Mutations in an antibody Fv designed against ribosomal protein uL23

A surface that mixes nonpolar side chains, exposed backbone and charges of both signs asks a binder to cover the greasy parts without stranding polar groups away from water. Such was the site on the large ribosomal subunit protein uL23 of Picrophilus torridus. All structures and binding changes described here were computed, and none was measured.

Target sequence: MDYIISPIVTEKTTLMMEKENKITFLVNRKATKEAIKNEVEARFNVKVAKVNMMIAKNGKKAIVTLAKDFSAEEVGGRMGIF

Starting Fv: VH: QVQLQESGPGLVKPSETLSLTCAVSGYSNYIDYSWGWIRQPPGKGLEWIGSINELGRTKYNPSLKSRVTISVDTSKNQFSLKLSSVTAADTAVYYCAGLDLLYPSFVNWGQGTLVTVSS VL: QSVLTQPPSVSAAPGQKVTISCSGSSSSTGYNFVSWYQQLPGTAPKRLIYDNGKRDSGIPDRFSGSKSGTSATLGITGLQTGDEADYYCGTVESYNLFVFGGGTKLEIK

Modelled complex:
């Protein structure tokens, strides 16, 4: 089941991608941290260090921190986030 | 149903600036897009020119980067292309399209507008 | 500027099957997701396939996409005369630069 709906692109999420190695996604409300970790690792061939989940205005969001050997900016570039 | 439509002059003189606008309608409030410009010389293939996101950040085809400016006007739901110092090689059909962020690919293409560079 | 290599043309009879290849590199088609576009004569391109093999809305299941290594493939079965068009692959190349293949003309004989 695909739990990731869309990346979330704001000035804050872009800064987090650039400075903190994090990518923010809008996710299905049934998503768990482990499900998001597994989907990100499989889709982008990376390792995830941490997933933080929260309820936001437009639904559930996940802030995904990549392991230090992997770049959120690179993954964002593969998605056209920039 | 996002819909895109190109507009601008169909004829541009050599050395001048090609300037096009893409009007966006039917915009989805909870799915973010980037926007792109693609061109196609007559009888030839597609060439990506560049893309811009909602925040105004751009990426450009390196072969055109020195001559290209893409901008967005969110108050008018429009984005634009300027290509400076044009030559006959810039004659092409110019398309605007949405860039799907999660699945990088171009969707909701405009119908295209032919721009001819001629004296 | 990277090159996504497609055959210049393919042909087949109505009702038959064709495949169209798109060959890239480890940093383009191998690493990134491939999309496919149909351009009917005199019209704008239309996305057929994204994320290597997902069909866009309204695209019949006789269109399929797959990827193996650095090569992506568009498959079309049950060919109809209305499928006569140019077909392009596309992907992100390197870091956030988009590239299209050279295009393949499909002729229905």
């Amino acid at each position: 089941m695909d739990y990731i709906i869309s990346p979330i692109v704001t000035e804050k999420t872009t800064l987090m991608m650039e400075k903190e190695n994090k990518i923010t996604f809008l996710v299905n409300r049934k998503a768990t941290k482990e499900a998001i970790k597994n989907e990100v690792e499989a889709r982008f061939n990376v390792k995830v260090a941490k997933v933080n989940m929260m309820i936001a205005k437009n639904g559930k969001k996940a802030i995904v921190t990549l392991a230090k050997d992997f770049s959120a900016e690179e993954v964002g570039g593969r998605m056209g986030i920039f | 149903q996002v819909q895109l439509q190109e507009s601008g002059p169909g004829l541009v003189k050599p050395s001048e600036t090609l300037s096009l606008t893409c009007a966006v309608s039917g915009y989805s409030n909870y799915i973010d897009y980037s926007w792109g410009w693609i061109r196609q010389p007559p009888g030839k293939g597609l060439e990506w020119i560049g893309s811009i996101n909602e925040l105004g950040r751009t990426k450009y085809n390196p072969s055109l980067k020195s001559r290209v400016t893409i901008s967005v006007d969110t108050s008018k739901n429009q984005f634009s292309l300027k290509l400076s110092s044009v030559t006959a090689a810039d004659t092409a059909v110019y398309y605007c399209a949405g860039l799907d962020l999660l699945y990088p690919s171009f969707v909701n293409w405009g119908q295209g507008t032919l721009v001819t560079v001629s004296s | 500027q990277s090159v996504l290599t497609q055959p210049p043309s393919v042909s087949a009879a109505p009702g038959q099957k064709v495949t169209i290849s798109c060959s890239g590199s480890s940093s383009s088609t191998g690493y990134n997701f491939v999309s496919w576009y149909q351009q009917l004569p005199g019209t704008a391109p239309k996305r057929l396939i994204y994320d290597n093999g997902k069909r866009d809305s309204g695209i019949p299941d006789r269109f399929s996409g797959s990827k193996s290594g650095t090569s992506a493939t568009l498959g079309i079965t049950g060919l109809q005369t209305g499928d006569e068009a140019d077909y392009y692959c596309g992907t992100v190349e390197s870091y956030n630069l988009f590239v299209f293949g050279g295009g393949t003309k499909l002729e229905i004989k």

Residues are numbered sequentially along each chain. Binder residues are marked VH or VL, and unmarked residues belong to the target. Each candidate was compared with its parent sequence, the best design up to that point.

(1) Once VH Asn53Asp was introduced, the predicted interaction with the target weakened sharply. This CDR-H2 asparagine had hydrogen-bonded to the backbone of Ile81, whereas the candidate could not be placed reliably on the target. Aspartate lacks the amide's hydrogen-bond donor and would bring negative charge near the target's C terminus, either of which may have been responsible.

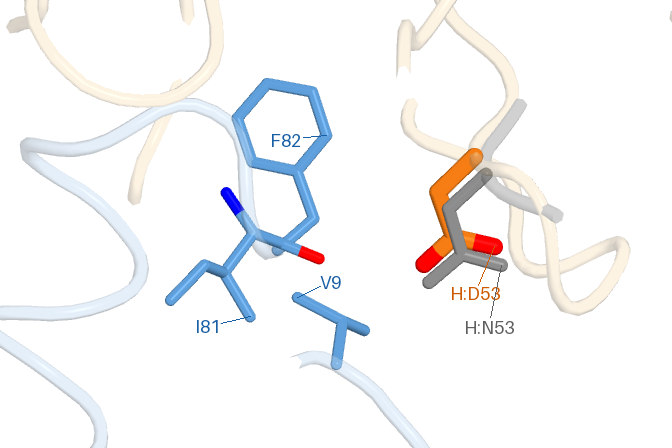
VH Asn53Asp near Val9, Ile81 and Phe82, with the old side chain gray, the new one orange and target residues blue. The close-ups each come from a single predicted structure, whose polar contacts are dashed; the text goes by what most predictions agree on, which may be fewer bonds.

(2) As a variant of the parent sequence, VL Asn32Asp was predicted to be a much weaker binder. The CDR-L1 asparagine had only grazed Arg78. Although a carboxylate might seem a natural partner for arginine, no dependable binding mode emerged, and so slight a contact did not explain the size of the loss.

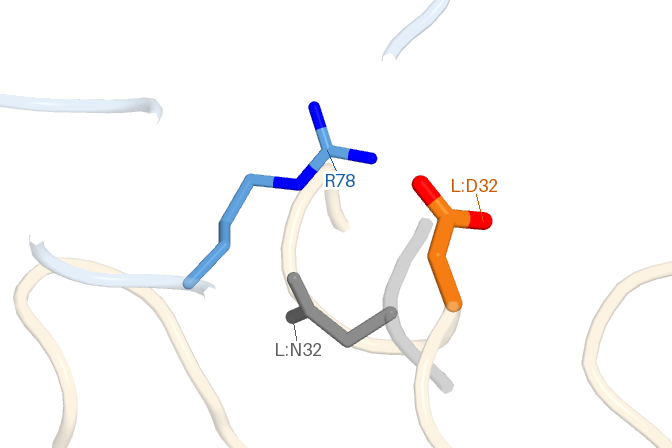
VL Asn32Asp beside Arg78.

(3) For this Fv, VH Leu101Asp greatly hindered modelled binding. The CDR-H3 leucine had rested against Pro7 and Gly80, and with aspartate the arrangement of the complex became uncertain. That patch probably offered nothing to repay the cost of stripping water from a charged group.

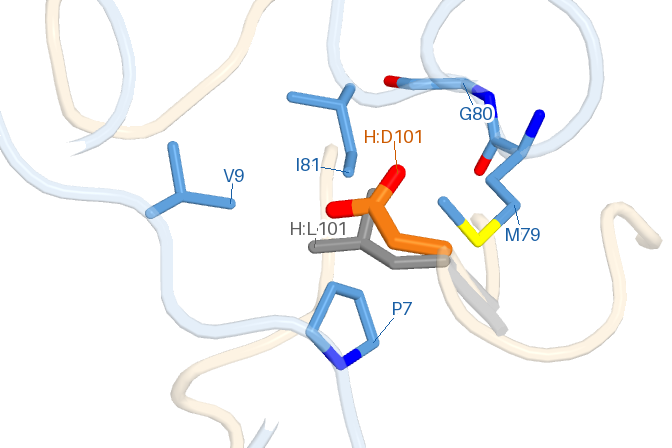
VH Leu101Asp with Pro7, Val9, Met79, Gly80 and Ile81.

(4) VH Ile31Leu/Lys59Ile with VL Tyr31Ser left the computed hold on the target looser. VL Tyr31 had packed against and hydrogen-bonded to both Glu74 and Arg78, while serine merely brushed Arg78. VH Ile59 kept little of the lysine's contact with Phe82, and VH Leu31 lost a marginal approach to Ile5 and Ser6. Contacts also shifted elsewhere, and no one mutation could be blamed.

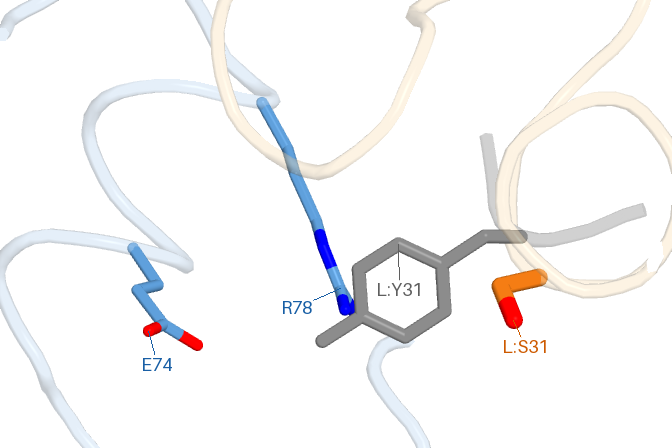
VL Tyr31Ser beside Glu74 and Arg78.

(5) The VL Tyr31Ile candidate, built from the same parent sequence, was the weaker binder in the prediction. Isoleucine replaced none of the tyrosine's contacts with Glu74 and Arg78. Arg43 also lost its packing with VL Phe33 and its salt bridge to VL Asp51, though it gained contact with VH Leu102. Hydrophobicity alone thus seemed insufficient here, perhaps because the reach and flat face of the ring mattered.

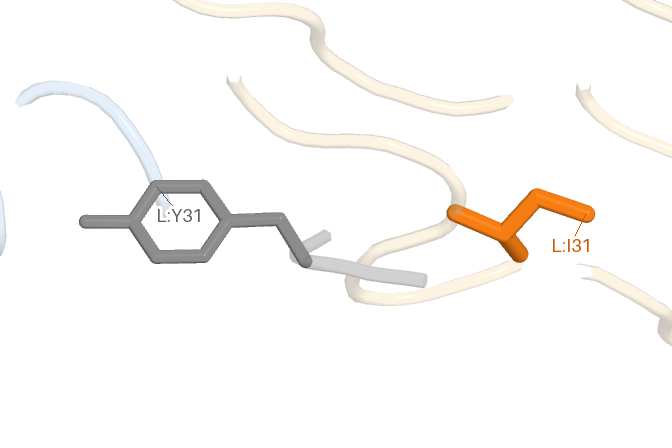
VL Tyr31Ile, with no target residue near enough to be drawn.

(6) VH Asn53Ile with VL Tyr31Trp/Asn96Thr was computed to be strongly unfavorable for binding. In the parent sequence, these residues had engaged the Ile81 backbone, the Glu74 and Arg78 pair, and Gly77 with Phe82, respectively. The candidate gave no trustworthy complex, and with three contact positions changed together, the suitability of tryptophan itself remained open.

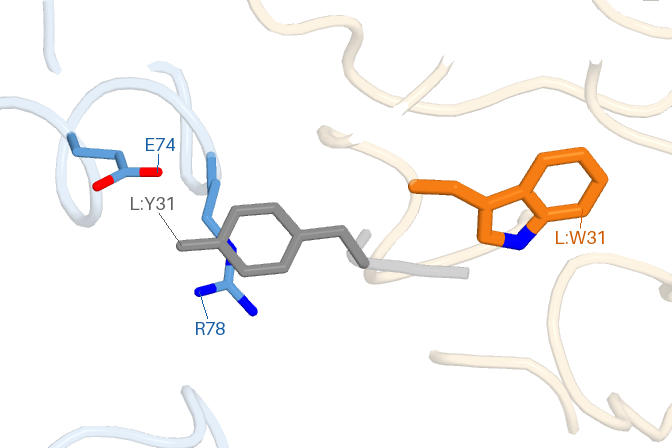
VL Tyr31Trp beside Glu74 and Arg78.

(7) Once VL Tyr95Lys was introduced, the predicted interaction strengthened, and this candidate became the parent sequence. Neither residue at this CDR-L3 position made lasting contact, so the benefit was presumably indirect, possibly through attraction to nearby Glu73 and Glu74. VH Asn53 gained packing with Phe82, and VL Asn32 now lay against Arg78 and hydrogen-bonded to its backbone. Contacts were lost between VH Arg57 and Thr14 and between VL Asn96 and Phe82, as was the hydrogen bond from VL Tyr31 to Glu74.

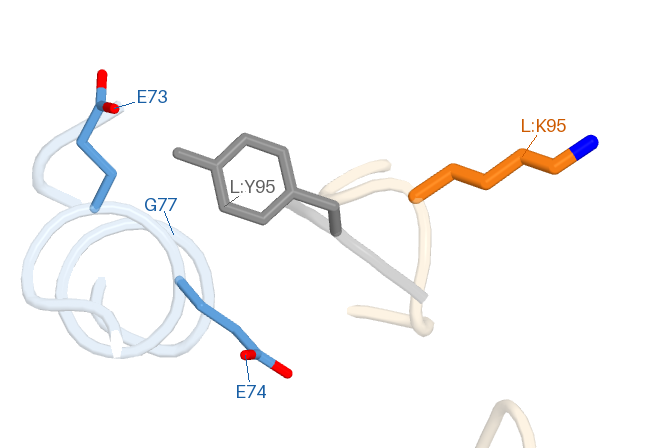
VL Tyr95Lys with Glu73, Glu74 and Gly77.

(8) As a variant of the new parent sequence, VL Asp51Gln was expected to bind far more weakly. The CDR-L2 aspartate had formed a salt bridge with Arg43, and neutral glutamine left the binding mode unresolved. The negative charge may also have offset VL Lys54, which lay close to the same arginine.

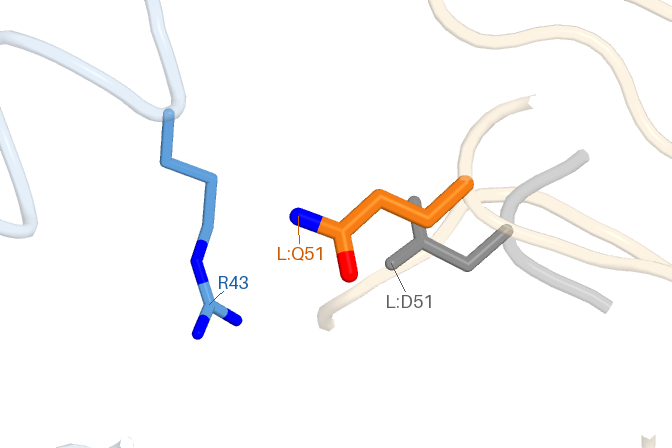
VL Asp51Gln beside Arg43.

(9) For this binder, VH Asn29Ile/Leu102Arg with VL Tyr31Gly severely hindered predicted binding. VH Leu102 had packed against Ile4 and Pro7, VL Tyr31 had covered Arg78, and VH Asn29 had scarcely reached Asn58. No credible complex was obtained. Placing a charge on the nonpolar patch and removing the aromatic ring were both plausible causes, but could not be separated.

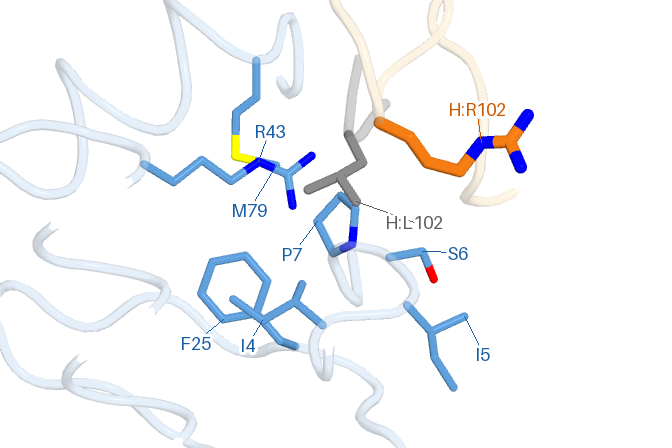
VH Leu102Arg among target residues including Ile4, Pro7, Phe25, Arg43 and Met79.

(10) VL Val92Ile left the modelled hold on the target tighter and was carried forward. Valine in CDR-L3 had lightly touched Gly77 and Arg78, and isoleucine extended that glancing contact to Met79 and Gly80. The extra carbon probably filled a little space at the end of the target helix while preserving the branched, nonpolar shape.

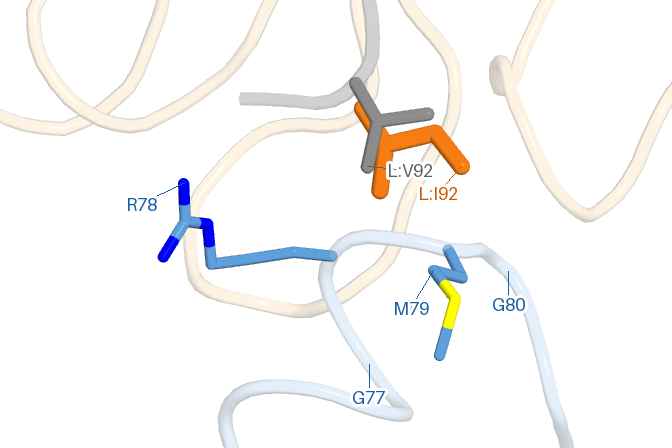
VL Val92Ile with Gly77, Arg78, Met79 and Gly80.

(11) The VH Leu55Asn candidate, built from that parent sequence, was predicted to be the weaker binder. The CDR-H2 leucine had lain across Val9, Thr10 and Glu11. Asparagine lost Val9 but added hydrogen bonds to Thr14 and the backbones of Thr10 and Glu11. Such bonds largely replace ones already made with water, and apparently did not make up for the lost nonpolar surface.

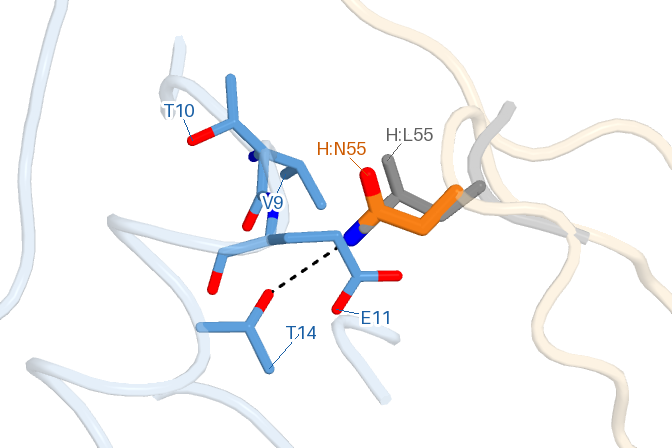
VH Leu55Asn with Val9, Thr10, Glu11 and Thr14.

(12) VL Asn32Gly was computed to be unfavorable for binding. Glycine gave up the asparagine's packing against Arg78 and its hydrogen bond to that residue's backbone, and VH Arg57 lost contact with Phe82. Together with the aspartate result, this suggested a preference for a neutral side chain able to donate a hydrogen bond.

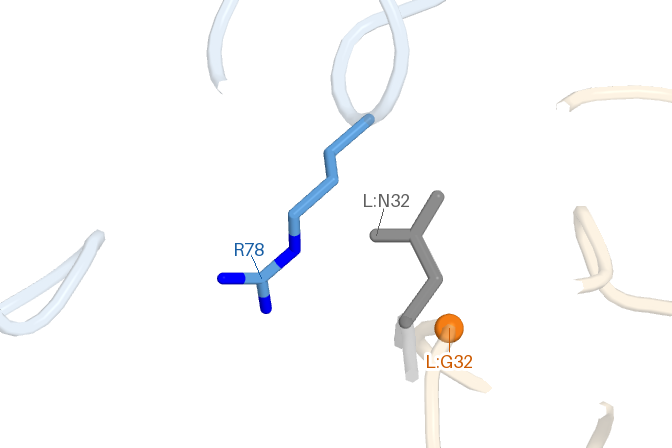
VL Asn32Gly beside Arg78.

(13) Once VH Asp32Ser was introduced, the modelled interaction strengthened, and the mutation was retained. The CDR-H1 aspartate had hydrogen-bonded to the backbone of Val9. Serine instead bonded to the backbone of Pro7 and, through its own backbone, to Ser6. VH Ser34 and VH Asn53 also gained hydrogen bonds to the backbones of Gly80 and Ile81, respectively. A small, uncharged hydroxyl may have fitted this strand more easily than a carboxylate.

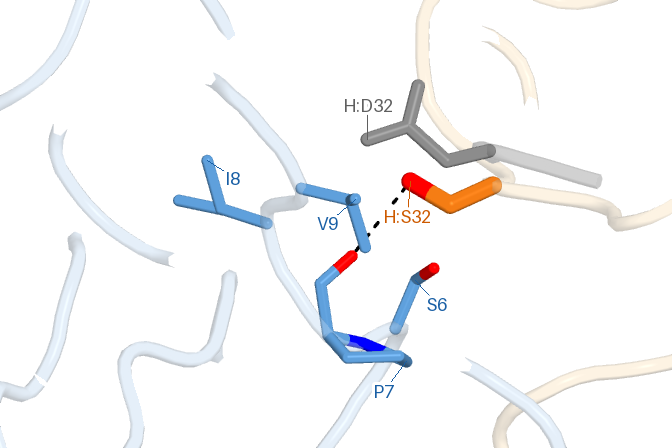
VH Asp32Ser with Ser6, Pro7, Ile8 and Val9.

(14) As a variant of the updated parent sequence, VL Asn96Gly was a weaker binder by prediction. The CDR-L3 asparagine had sat against Gly77, whereas glycine only skimmed Gly77 and Phe82. Lost packing, greater loop flexibility or both could have accounted for the decline.

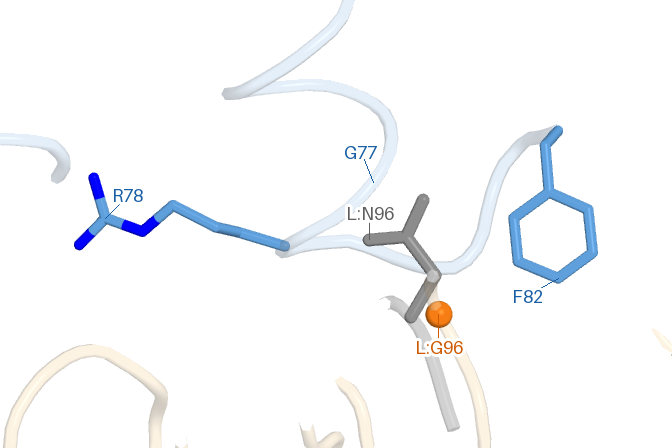
VL Asn96Gly with Gly77, Arg78 and Phe82.

(15) For this Fv, VL Asp56Ser was essentially neutral in predicted binding, and the parent sequence was kept. Neither side chain at this CDR-L2 position engaged the target consistently, which probably explained why removing the charge mattered so little.

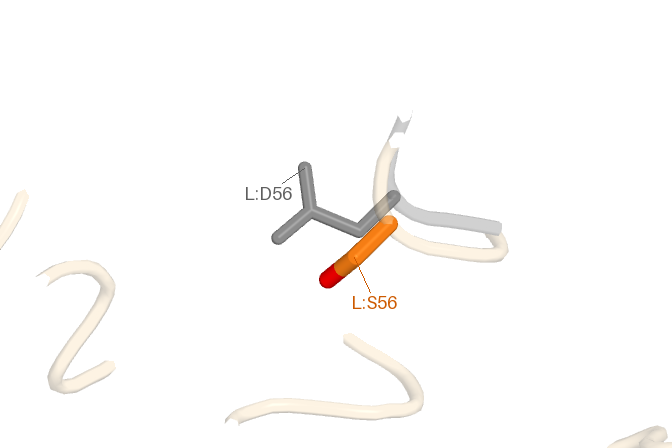
VL Asp56Ser, with no target residue near enough to be drawn.

(16) VH Arg57Pro/Pro104Asp with VL Asn96Leu left the computed hold much looser, with no well-defined complex. The parent residues had provided, in order, a salt bridge to Glu18, packing against Met79 and contact with Gly77. Losing the ion pair, constraining CDR-H2 with proline or placing a charge beside methionine could each have contributed, and the effect of the leucine was not isolated.

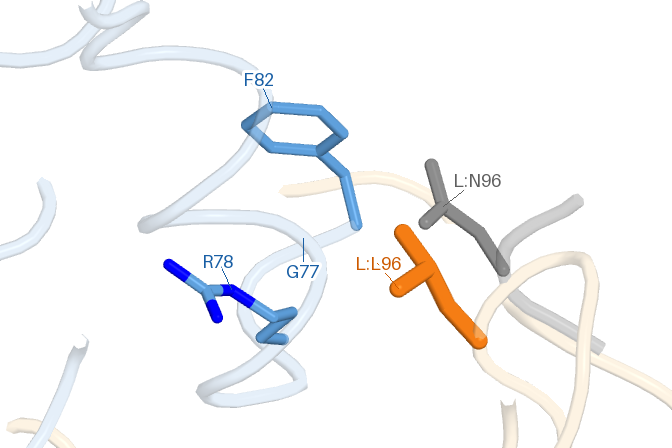
VL Asn96Leu with Gly77, Arg78 and Phe82.

(17) The VH Tyr30Phe/Asp100Glu/Pro104Ala candidate, built from the same parent sequence, was predicted to be the stronger binder and was adopted. VH Phe30 kept the tyrosine's contact with Leu26 but not Asn58. Like their predecessors, VH Glu100 grazed Met79 and VH Ala104 packed against it. Elsewhere, VH Leu102 gained packing with Met79 and VL Tyr31 re-engaged Glu74, while the hydrogen bonds to the Gly80 and Ile81 backbones and the contact of VH Leu55 with Val9 were lost. CDR-H3 may have settled differently, but no single mutation could be credited.

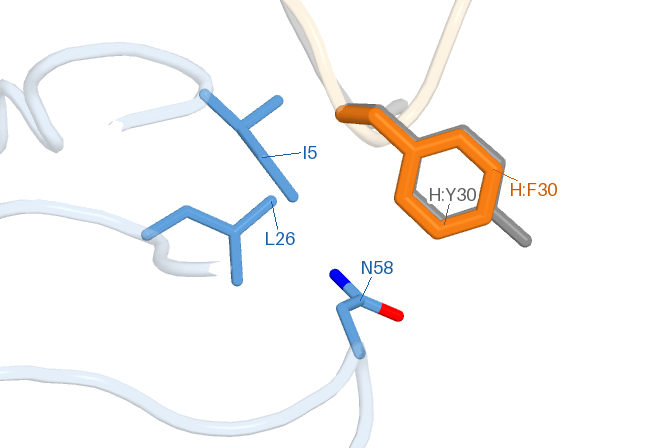
VH Tyr30Phe with Ile5, Leu26 and Asn58.

The best design combined VH Tyr30Phe/Asp32Ser/Asp100Glu/Pro104Ala with VL Val92Ile/Tyr95Lys. It was predicted to bind far better than the starting Fv, through a confidently modelled interface.

Final Fv: VH: QVQLQESGPGLVKPSETLSLTCAVSGYSNFISYSWGWIRQPPGKGLEWIGSINELGRTKYNPSLKSRVTISVDTSKNQFSLKLSSVTAADTAVYYCAGLELLYASFVNWGQGTLVTVSS VL: QSVLTQPPSVSAAPGQKVTISCSGSSSSTGYNFVSWYQQLPGTAPKRLIYDNGKRDSGIPDRFSGSKSGTSATLGITGLQTGDEADYYCGTIESKNLFVFGGGTKLEIK

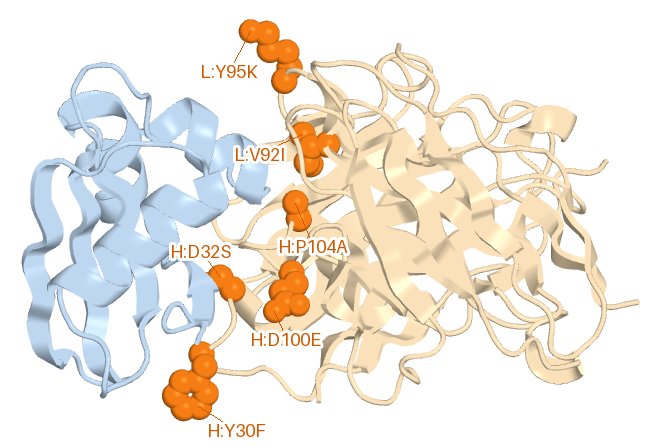
The whole final complex, with the target pale blue, the binder pale orange and side chains that differ from the start as orange spheres.

Overall, the predictions favored a nonpolar center, with VH Leu101, VH Leu102 and VH Ala104 covering Ile4, Pro7, Met79 and Gly80. Around it, VH Phe30 met Leu26, and VH Ser51, VH Asn53, VH Arg57, VH Lys59 and VL Asn96 surrounded the terminal Phe82. Charged target residues were met by opposite charges or aromatic rings: VL Asp51 and VL Phe33 at Arg43, VH Arg57 at Glu18, VL Lys54 at Asp2, and VL Tyr31 at Glu74 and Arg78. Near exposed target backbone, neutral hydrogen-bond donors were preferred, namely serine at VH 32 and asparagine at VH 53 and VL 32. Isoleucine at VL 92 and lysine at VL 95 improved predicted binding despite little or no direct contact.

The predictions disfavored aspartate on the nonpolar patch or at those backbone-facing positions, neutralizing VL Asp51, replacing VL Tyr31 with isoleucine, and trimming VL Asn32 or VL Asn96 to glycine. They also disfavored trading the packing of VH Leu55 for additional hydrogen bonds.